# A helical minibinder against a RES domain protein

The starting design is a 74-residue minibinder with three helices, set against a RES domain-containing protein from Cytophagales.

Target: MLVYRISKQIYANDLTGTGAGLYGGRWNPKGINLVYTAGSTSLACLEYLVHNFHIMGKQEICLSEIFVADEALIEEVSLNDLPADWQTKKFTPLSTQKIGFNFFHRAEAYLLKVPSAIVPNEFNYLLNPLHPDHKQTSIHQQITPFTIDERLFMF

Starting design: HSEESALDIVLRFARRFRRRIEEEEDPEERSELKRFLPAALYALMLILAMSKSEQEAREDVEEFIEAFERLVFN

Helix 2 of the binder lies across a largely hydrophobic surface running from target F53 to I143. Helix 1 meets the target's C-terminal tail, F153 to F155, while helix 3 covers target S42, L46, I118 and V119. Every structure and binding change here is a computational prediction, not an observation. Swaps are always in the binder, and target residues are marked as such.

## The body of helix 2

Trial 1 is M45Q/I47K/K52H. M45 lies against target F146 and I148, I47 against target T41, S42 and C45, and K52 forms a salt bridge with target E65. If these swaps go in, the predicted verdict is a large impairment. No reliable bound structure emerges, plausibly because two hydrophobic contacts turn polar just as the salt bridge loses its lysine.

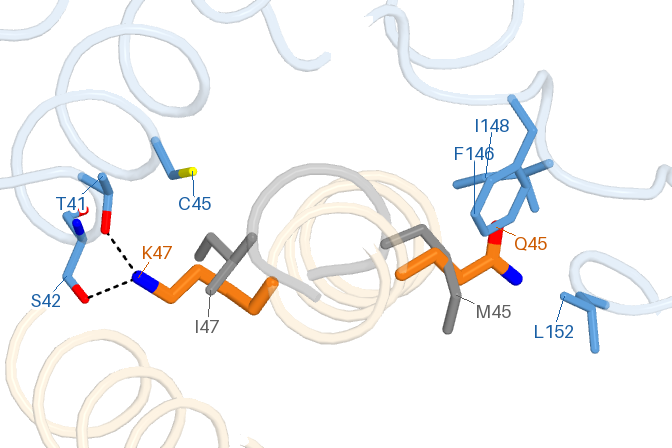
M45Q and I47K near target T41, C45, F146 and I148, with old side chains gray, new ones orange and target residues blue. Throughout, dashed lines are the polar contacts of just the one model drawn; the text counts only contacts that most of the models share.

Trial 2 is A43L/L48I. A43 touches target C45, and L48 has no lasting target contact. Once both are introduced, the design is predicted to bind more tightly, and it becomes the current lead. L43 reaches target L49 and M56 as well as C45, while I48 stays out of contact. Leucine probably fills hydrophobic space that alanine leaves empty, though neither swap is tried alone.

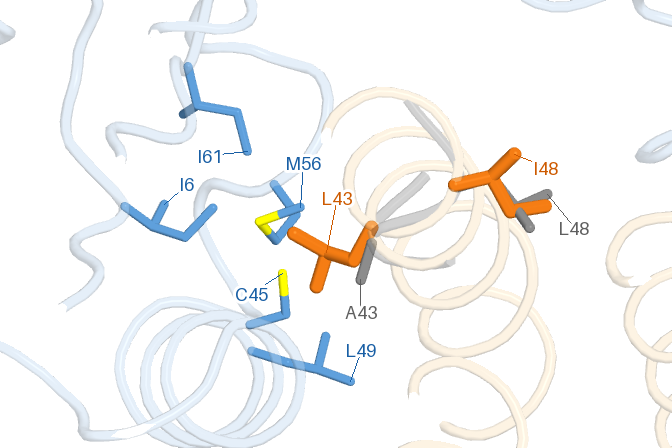
A43L and L48I with target C45, L49 and M56.

Trial 3 is V10A/A39G/M45S. V10 has no regular partner, A39 touches target M56, and M45 covers target F146 and I148. The trio is flagged as probably looser than the current lead. A10 and G39 only graze the target, S45 keeps I148 alone, and binder Y42 loses its hydrogen bond to the target F146 backbone. Serine may be too small to support this patch.

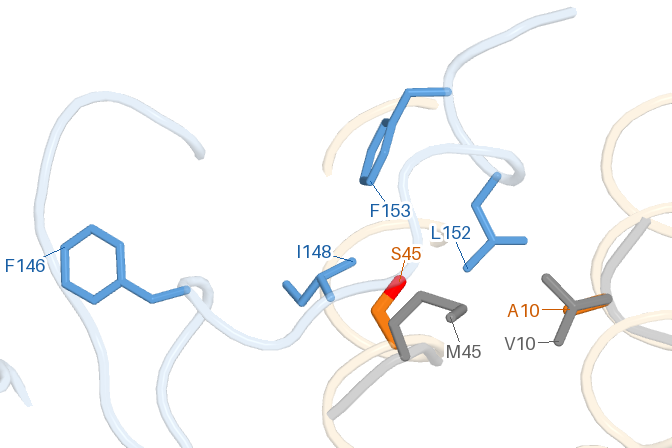
M45S and V10A with target F146, I148, L152 and F153.

## Around binder positions 36 to 50

Trial 4 is R18S/E32Q/Y42F. R18 hydrogen-bonds to the target F155 backbone, and E32 rests on target F53. Y42 contacts target I61 and I148 and hydrogen-bonds to the F146 backbone. When these swaps enter the current lead, predicted binding declines sharply. S18 and Q32 hardly reach their partners. F42 still packs well but lacks the hydroxyl, so losing both hydrogen bonds is a likely cost.

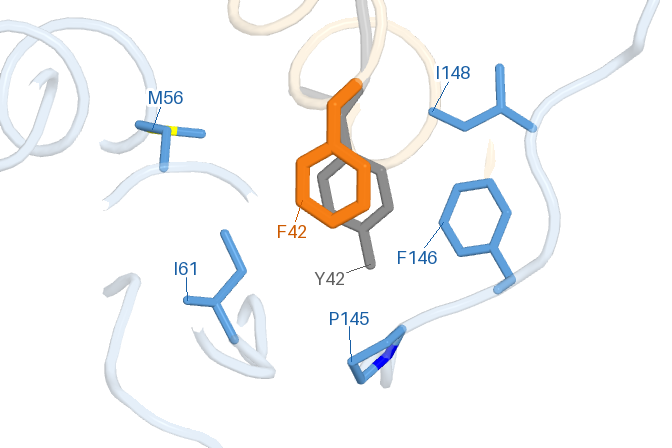
Y42F with target I61, F146 and I148.

Trial 5 is F36I/A39F/Y42M. F36 spans target L49 and F53, A39 touches target M56, and Y42 sits by target I61, F146 and I148. If all three go in, the modelled verdict is a severe impairment. I36 keeps only F53, M42 keeps only I148, and F39 meets target Y48 and L49. The new ring apparently cannot make up for the two removed.

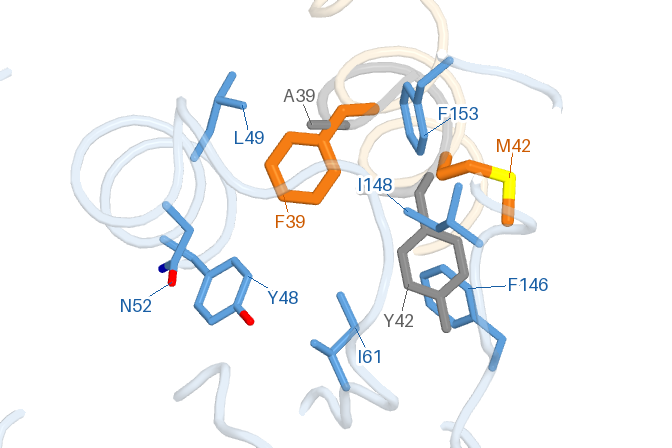
Y42M and A39F with target Y48, L49, I61, F146 and I148.

Trial 6 is F36L/L41N/M50E. F36 covers target L49 and F53, L41 meets target F153, and M50 nestles among target T41, L63 to E65, Q141 and I143. Once these are swapped, the design is expected to be a much weaker binder. The binder shifts, L36 loses L49, and N41 touches target L152 instead of F153. E50 hydrogen-bonds to target T41 but sits close to target E65, where like charges probably repel.

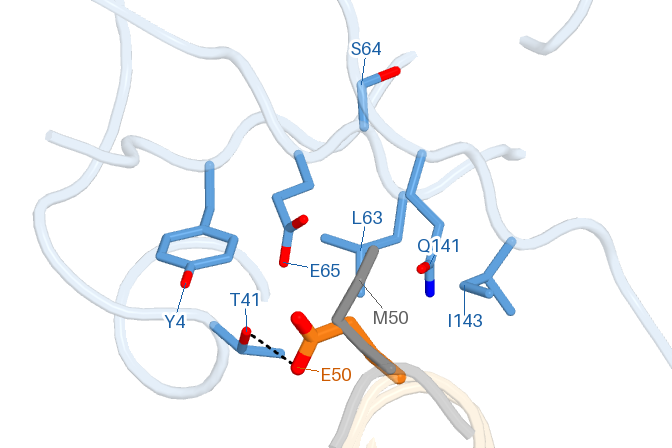
M50E with target T41, L63, E65 and I143.

Trial 7 is A39E/L43H. A39 touches target M56, and L43 contacts target C45, L49 and M56. This pair is flagged as probably far looser than the current lead. The model cannot place the binder with confidence. Burying a carboxylate and a polar ring against this greasy patch would likely be costly.

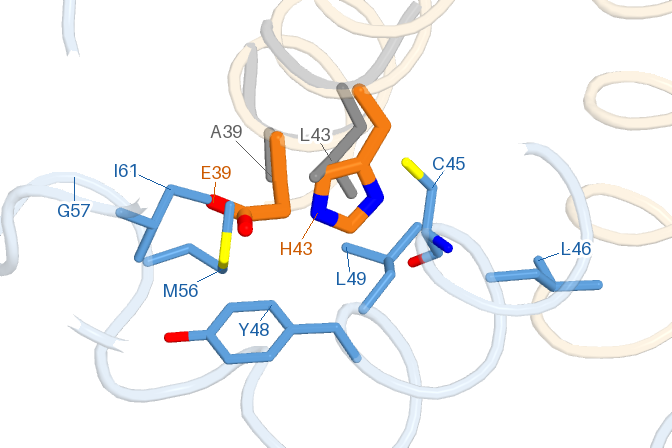
L43H and A39E, laid onto the earlier design's pose, with target C45, L49 and M56.

## Helix 3 and its neighbours

Trial 8 is F36H/F64H. F36 lies on target L49 and F53, and F64, in helix 3, on target S42, C45 and L46. When both enter the current lead, computed binding falls steeply, with no dependable docked arrangement. Histidine keeps a flat ring but is smaller and more polar, which suggests that at least one site needs a nonpolar surface.

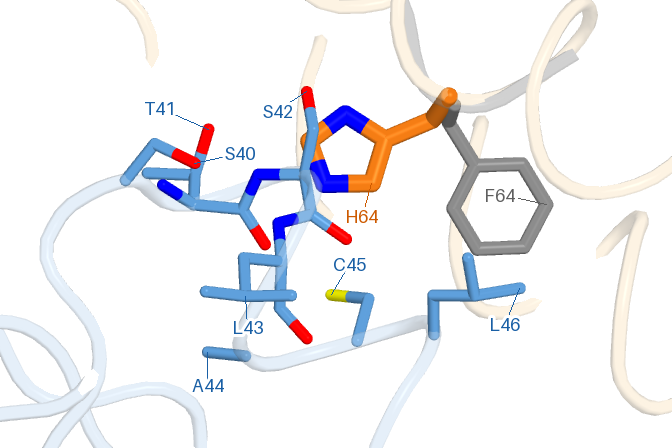
F64H, laid onto the earlier design's pose, with target S42, C45 and L46.

Trial 9 is A67G/L71E. A67 touches target V119, and L71 touches target L46 and I118. If the pair is introduced, the predicted verdict is a major impairment. G67 loses V119 and merely brushes L46, while E71 keeps only I118. Glycine may loosen the helix, and glutamate is a poor match for these aliphatic side chains.

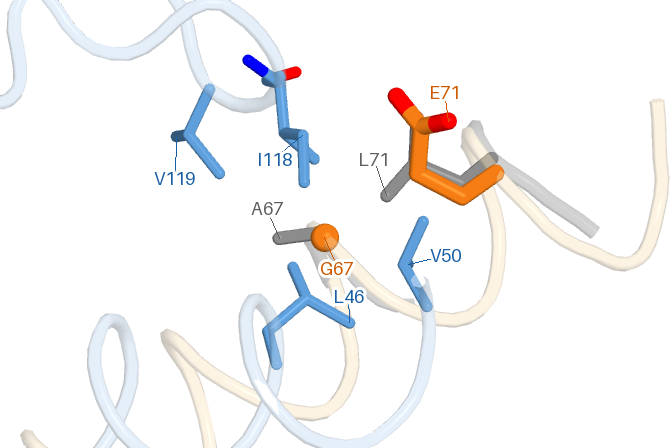
L71E and A67G with target L46, I118 and V119.

Trial 10 is R35M/Y42I. R35 skims target F53 and H54, while Y42 contacts target I61 and I148 and bonds to the F146 backbone. Once these are in place, the design is predicted to bind more weakly. M35 settles onto F53 and H54, and I42 meets target M56, P145 and I148. However, the hydrogen bond is gone and binder M45 loses F146 and I148, which may outweigh the new packing.

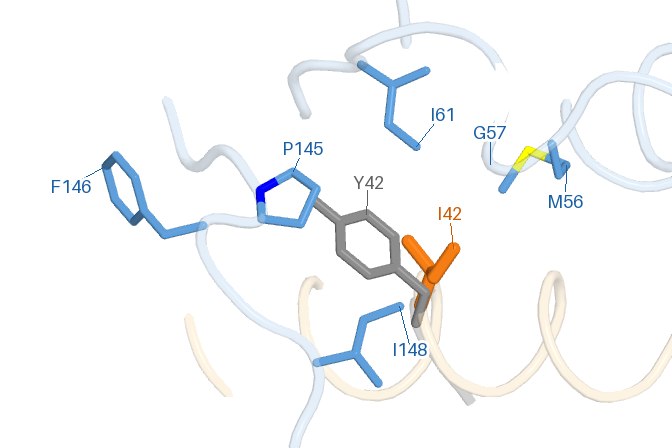
Y42I with target M56, I61, P145, F146 and I148.

Trial 11 is R18E/M50K. R18 bonds to the target F155 backbone, and M50 fills the site around target L63, E65 and I143. The pair is flagged as probably much looser than the current lead. No trustworthy complex is found. Glutamate cannot donate arginine's hydrogen bond, and since either charge at position 50 accompanies a loss, that site may prefer a neutral side chain.

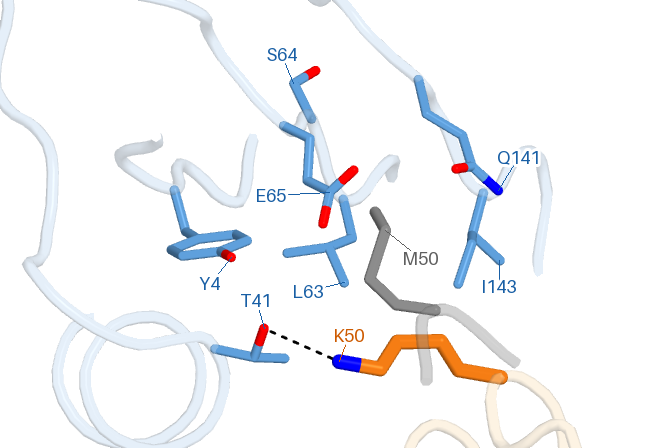
M50K with target T41, L63, E65 and I143.

Trial 12 is L37F/A49Q/F68W. L37 touches target F155, A49 touches target I143, and F68 lies on target L46 and L49. When these enter the current lead, modelled binding declines greatly. W68 keeps the same partners, Q49 adds target F146, and F37 only grazes target L152. Binder Y42, M45 and L46 all lose their hold on F146, so the added bulk may disturb the seating of helix 2.

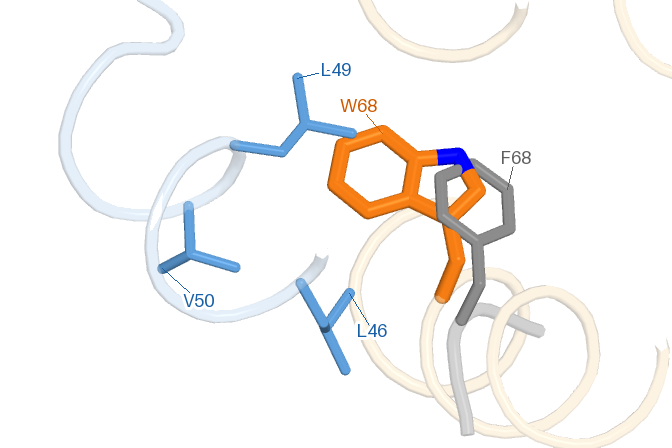
F68W with target L46, L49 and V50.

Trial 13 is A39G/L46M/E59R. A39 touches target M56, binder L46 contacts target I61, L63, I143 and F146, and E59 has no stable partner. If these go in, the predicted verdict is improvement, and this variant becomes the current lead. M46 keeps leucine's partners and adds target C62, G39 makes only faint contact, and R59 makes no steady one. Binder E63 also gains a hydrogen bond to target S42 as binder D60 loses one. Flexible methionine may fit the target's strands better, although the credit cannot be separated.

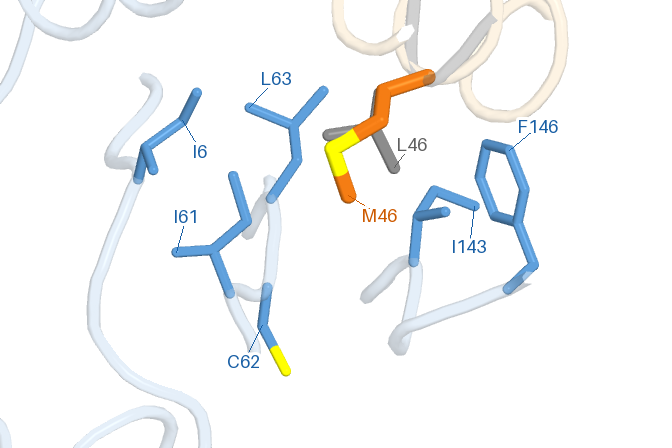
L46M with target I61, C62, L63, I143 and F146.

## Helix 1 and the target's tail

Trial 14 is R15F/R18W. R15 rests on target F155, and R18 now hydrogen-bonds to the target F153 backbone. Once both are swapped, the design is computed to be a far weaker binder. F15 loses steady contact, and W18 lies on F155 without the hydrogen bond. Aromatic packing seems a poor substitute for that polar link.

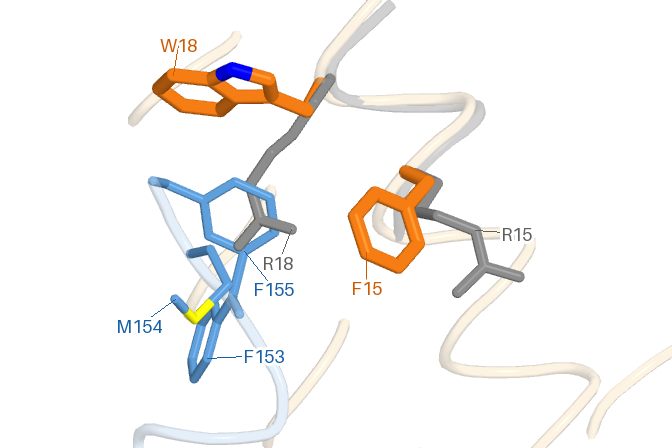
R18W and R15F with target F153, M154 and F155.

Trial 15 is L11I/R15Y. L11 touches target F153, and R15 touches target F155. This pair is flagged as probably indistinguishable from the current lead, which stays. I11 reaches both phenylalanines, and Y15 keeps F155. With the packing preserved, arginine's charge appears dispensable at position 15.

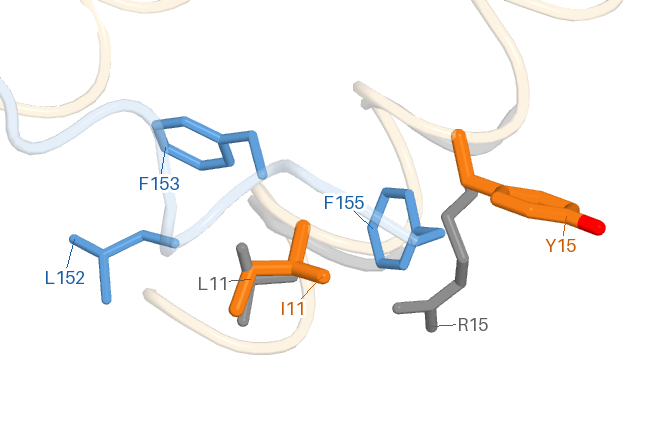
L11I and R15Y with target L152, F153 and F155.

## Target T41 and the adjoining strands

Trial 16 is A49E/D60Y. A49 touches target I143, and D60 hydrogen-bonds to target T41. When these enter the current lead, predicted binding declines. E49 still touches I143, while Y60 trades the hydrogen bond for packing on target S40 and S42. Binder E63 also comes near the like-charged target E122, but that happens harmlessly in trial 15, making the lost bond or the larger residue at 49 a likelier cause.

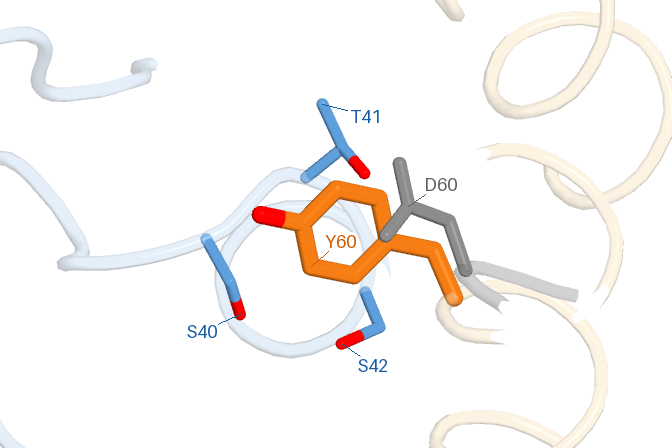
D60Y with target S40, T41 and S42.

Trial 17 is F36I/Y42P. F36 covers target L49 and F53, and Y42 contacts target I61, F146 and I148, with its bond to the F146 backbone. If both go in, the expected verdict is a large impairment. I36 scarcely reaches F53, and P42 touches only target I148 and F153. Like the other replacements at 42, proline cannot supply the hydroxyl, and it may also distort the helix.

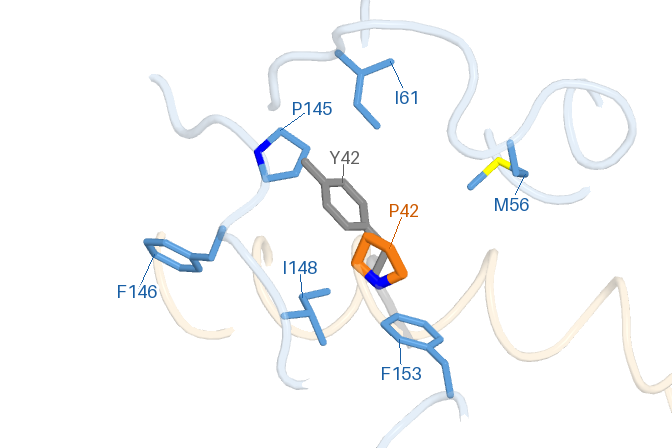
Y42P with target I61, F146, I148 and F153.

Trial 18 is M46W/I47S. M46 sits among target I61 to L63, I143 and F146, and I47 lies on target T41 and C45. Once these are introduced, the design is predicted to bind far more weakly. No convincing binding arrangement emerges. Tryptophan probably overfills a site that accepts leucine and methionine, while serine removes hydrophobic surface next door.

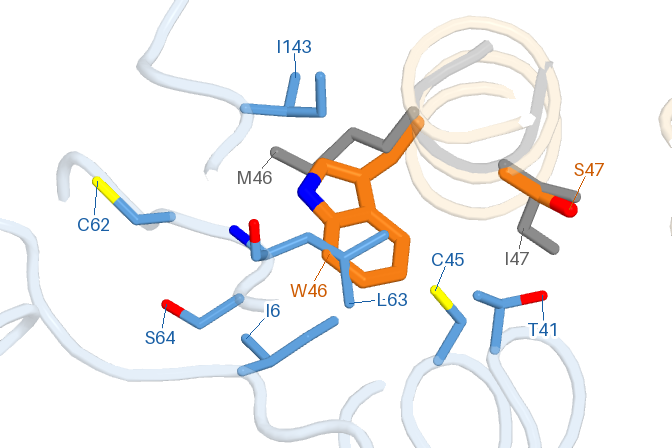
M46W and I47S, laid onto the earlier design's pose, with target T41, C45, L63 and I143.

## The whole interface

The best design overall comes from trial 13 and carries A39G/A43L/L46M/L48I/E59R. It is predicted to bind far better than the start, with a confidently modelled interface.

Final design: HSEESALDIVLRFARRFRRRIEEEEDPEERSELKRFLPGALYLLMMIIAMSKSEQEARRDVEEFIEAFERLVFN

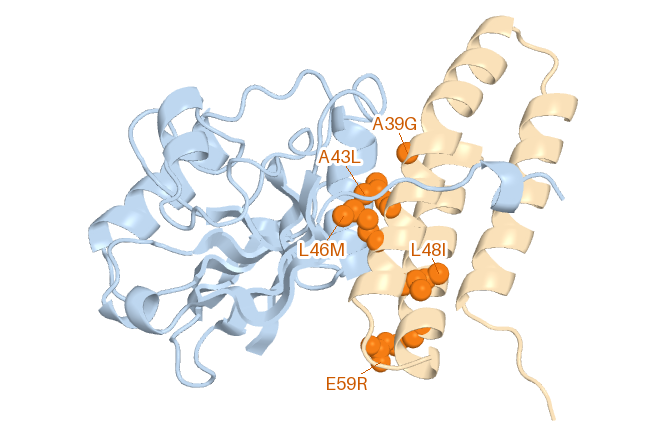
The final complex, with the target pale blue, the binder pale orange and side chains that differ from the start as orange spheres.

Because every trial combines swaps, preferences at single positions are inferences. The predictions favor a hydrophobic face on binder helix 2: phenylalanine at 36 for target L49 and F53, leucine at 43 for target C45, L49 and M56, and isoleucine at 47 for target T41 and C45. Methionines at 45, 46 and 50 suit the surface around target L63, I143, F146 and I148, while positions 39 and 49 do best small. On helix 3, binder F64, A67, F68 and L71 continue the nonpolar cover.

The predictions also favor keeping the polar anchors: binder Y42 to the target F146 backbone, R18 to the backbone of the target's tail, D60 to target T41, and K52 to target E65. Binder positions 11 and 15 allow some variation. What the predictions disfavor is charged or polar side chains on the hydrophobic face, bulky rings at 39 or 46, and trading an anchoring hydrogen bond for extra packing.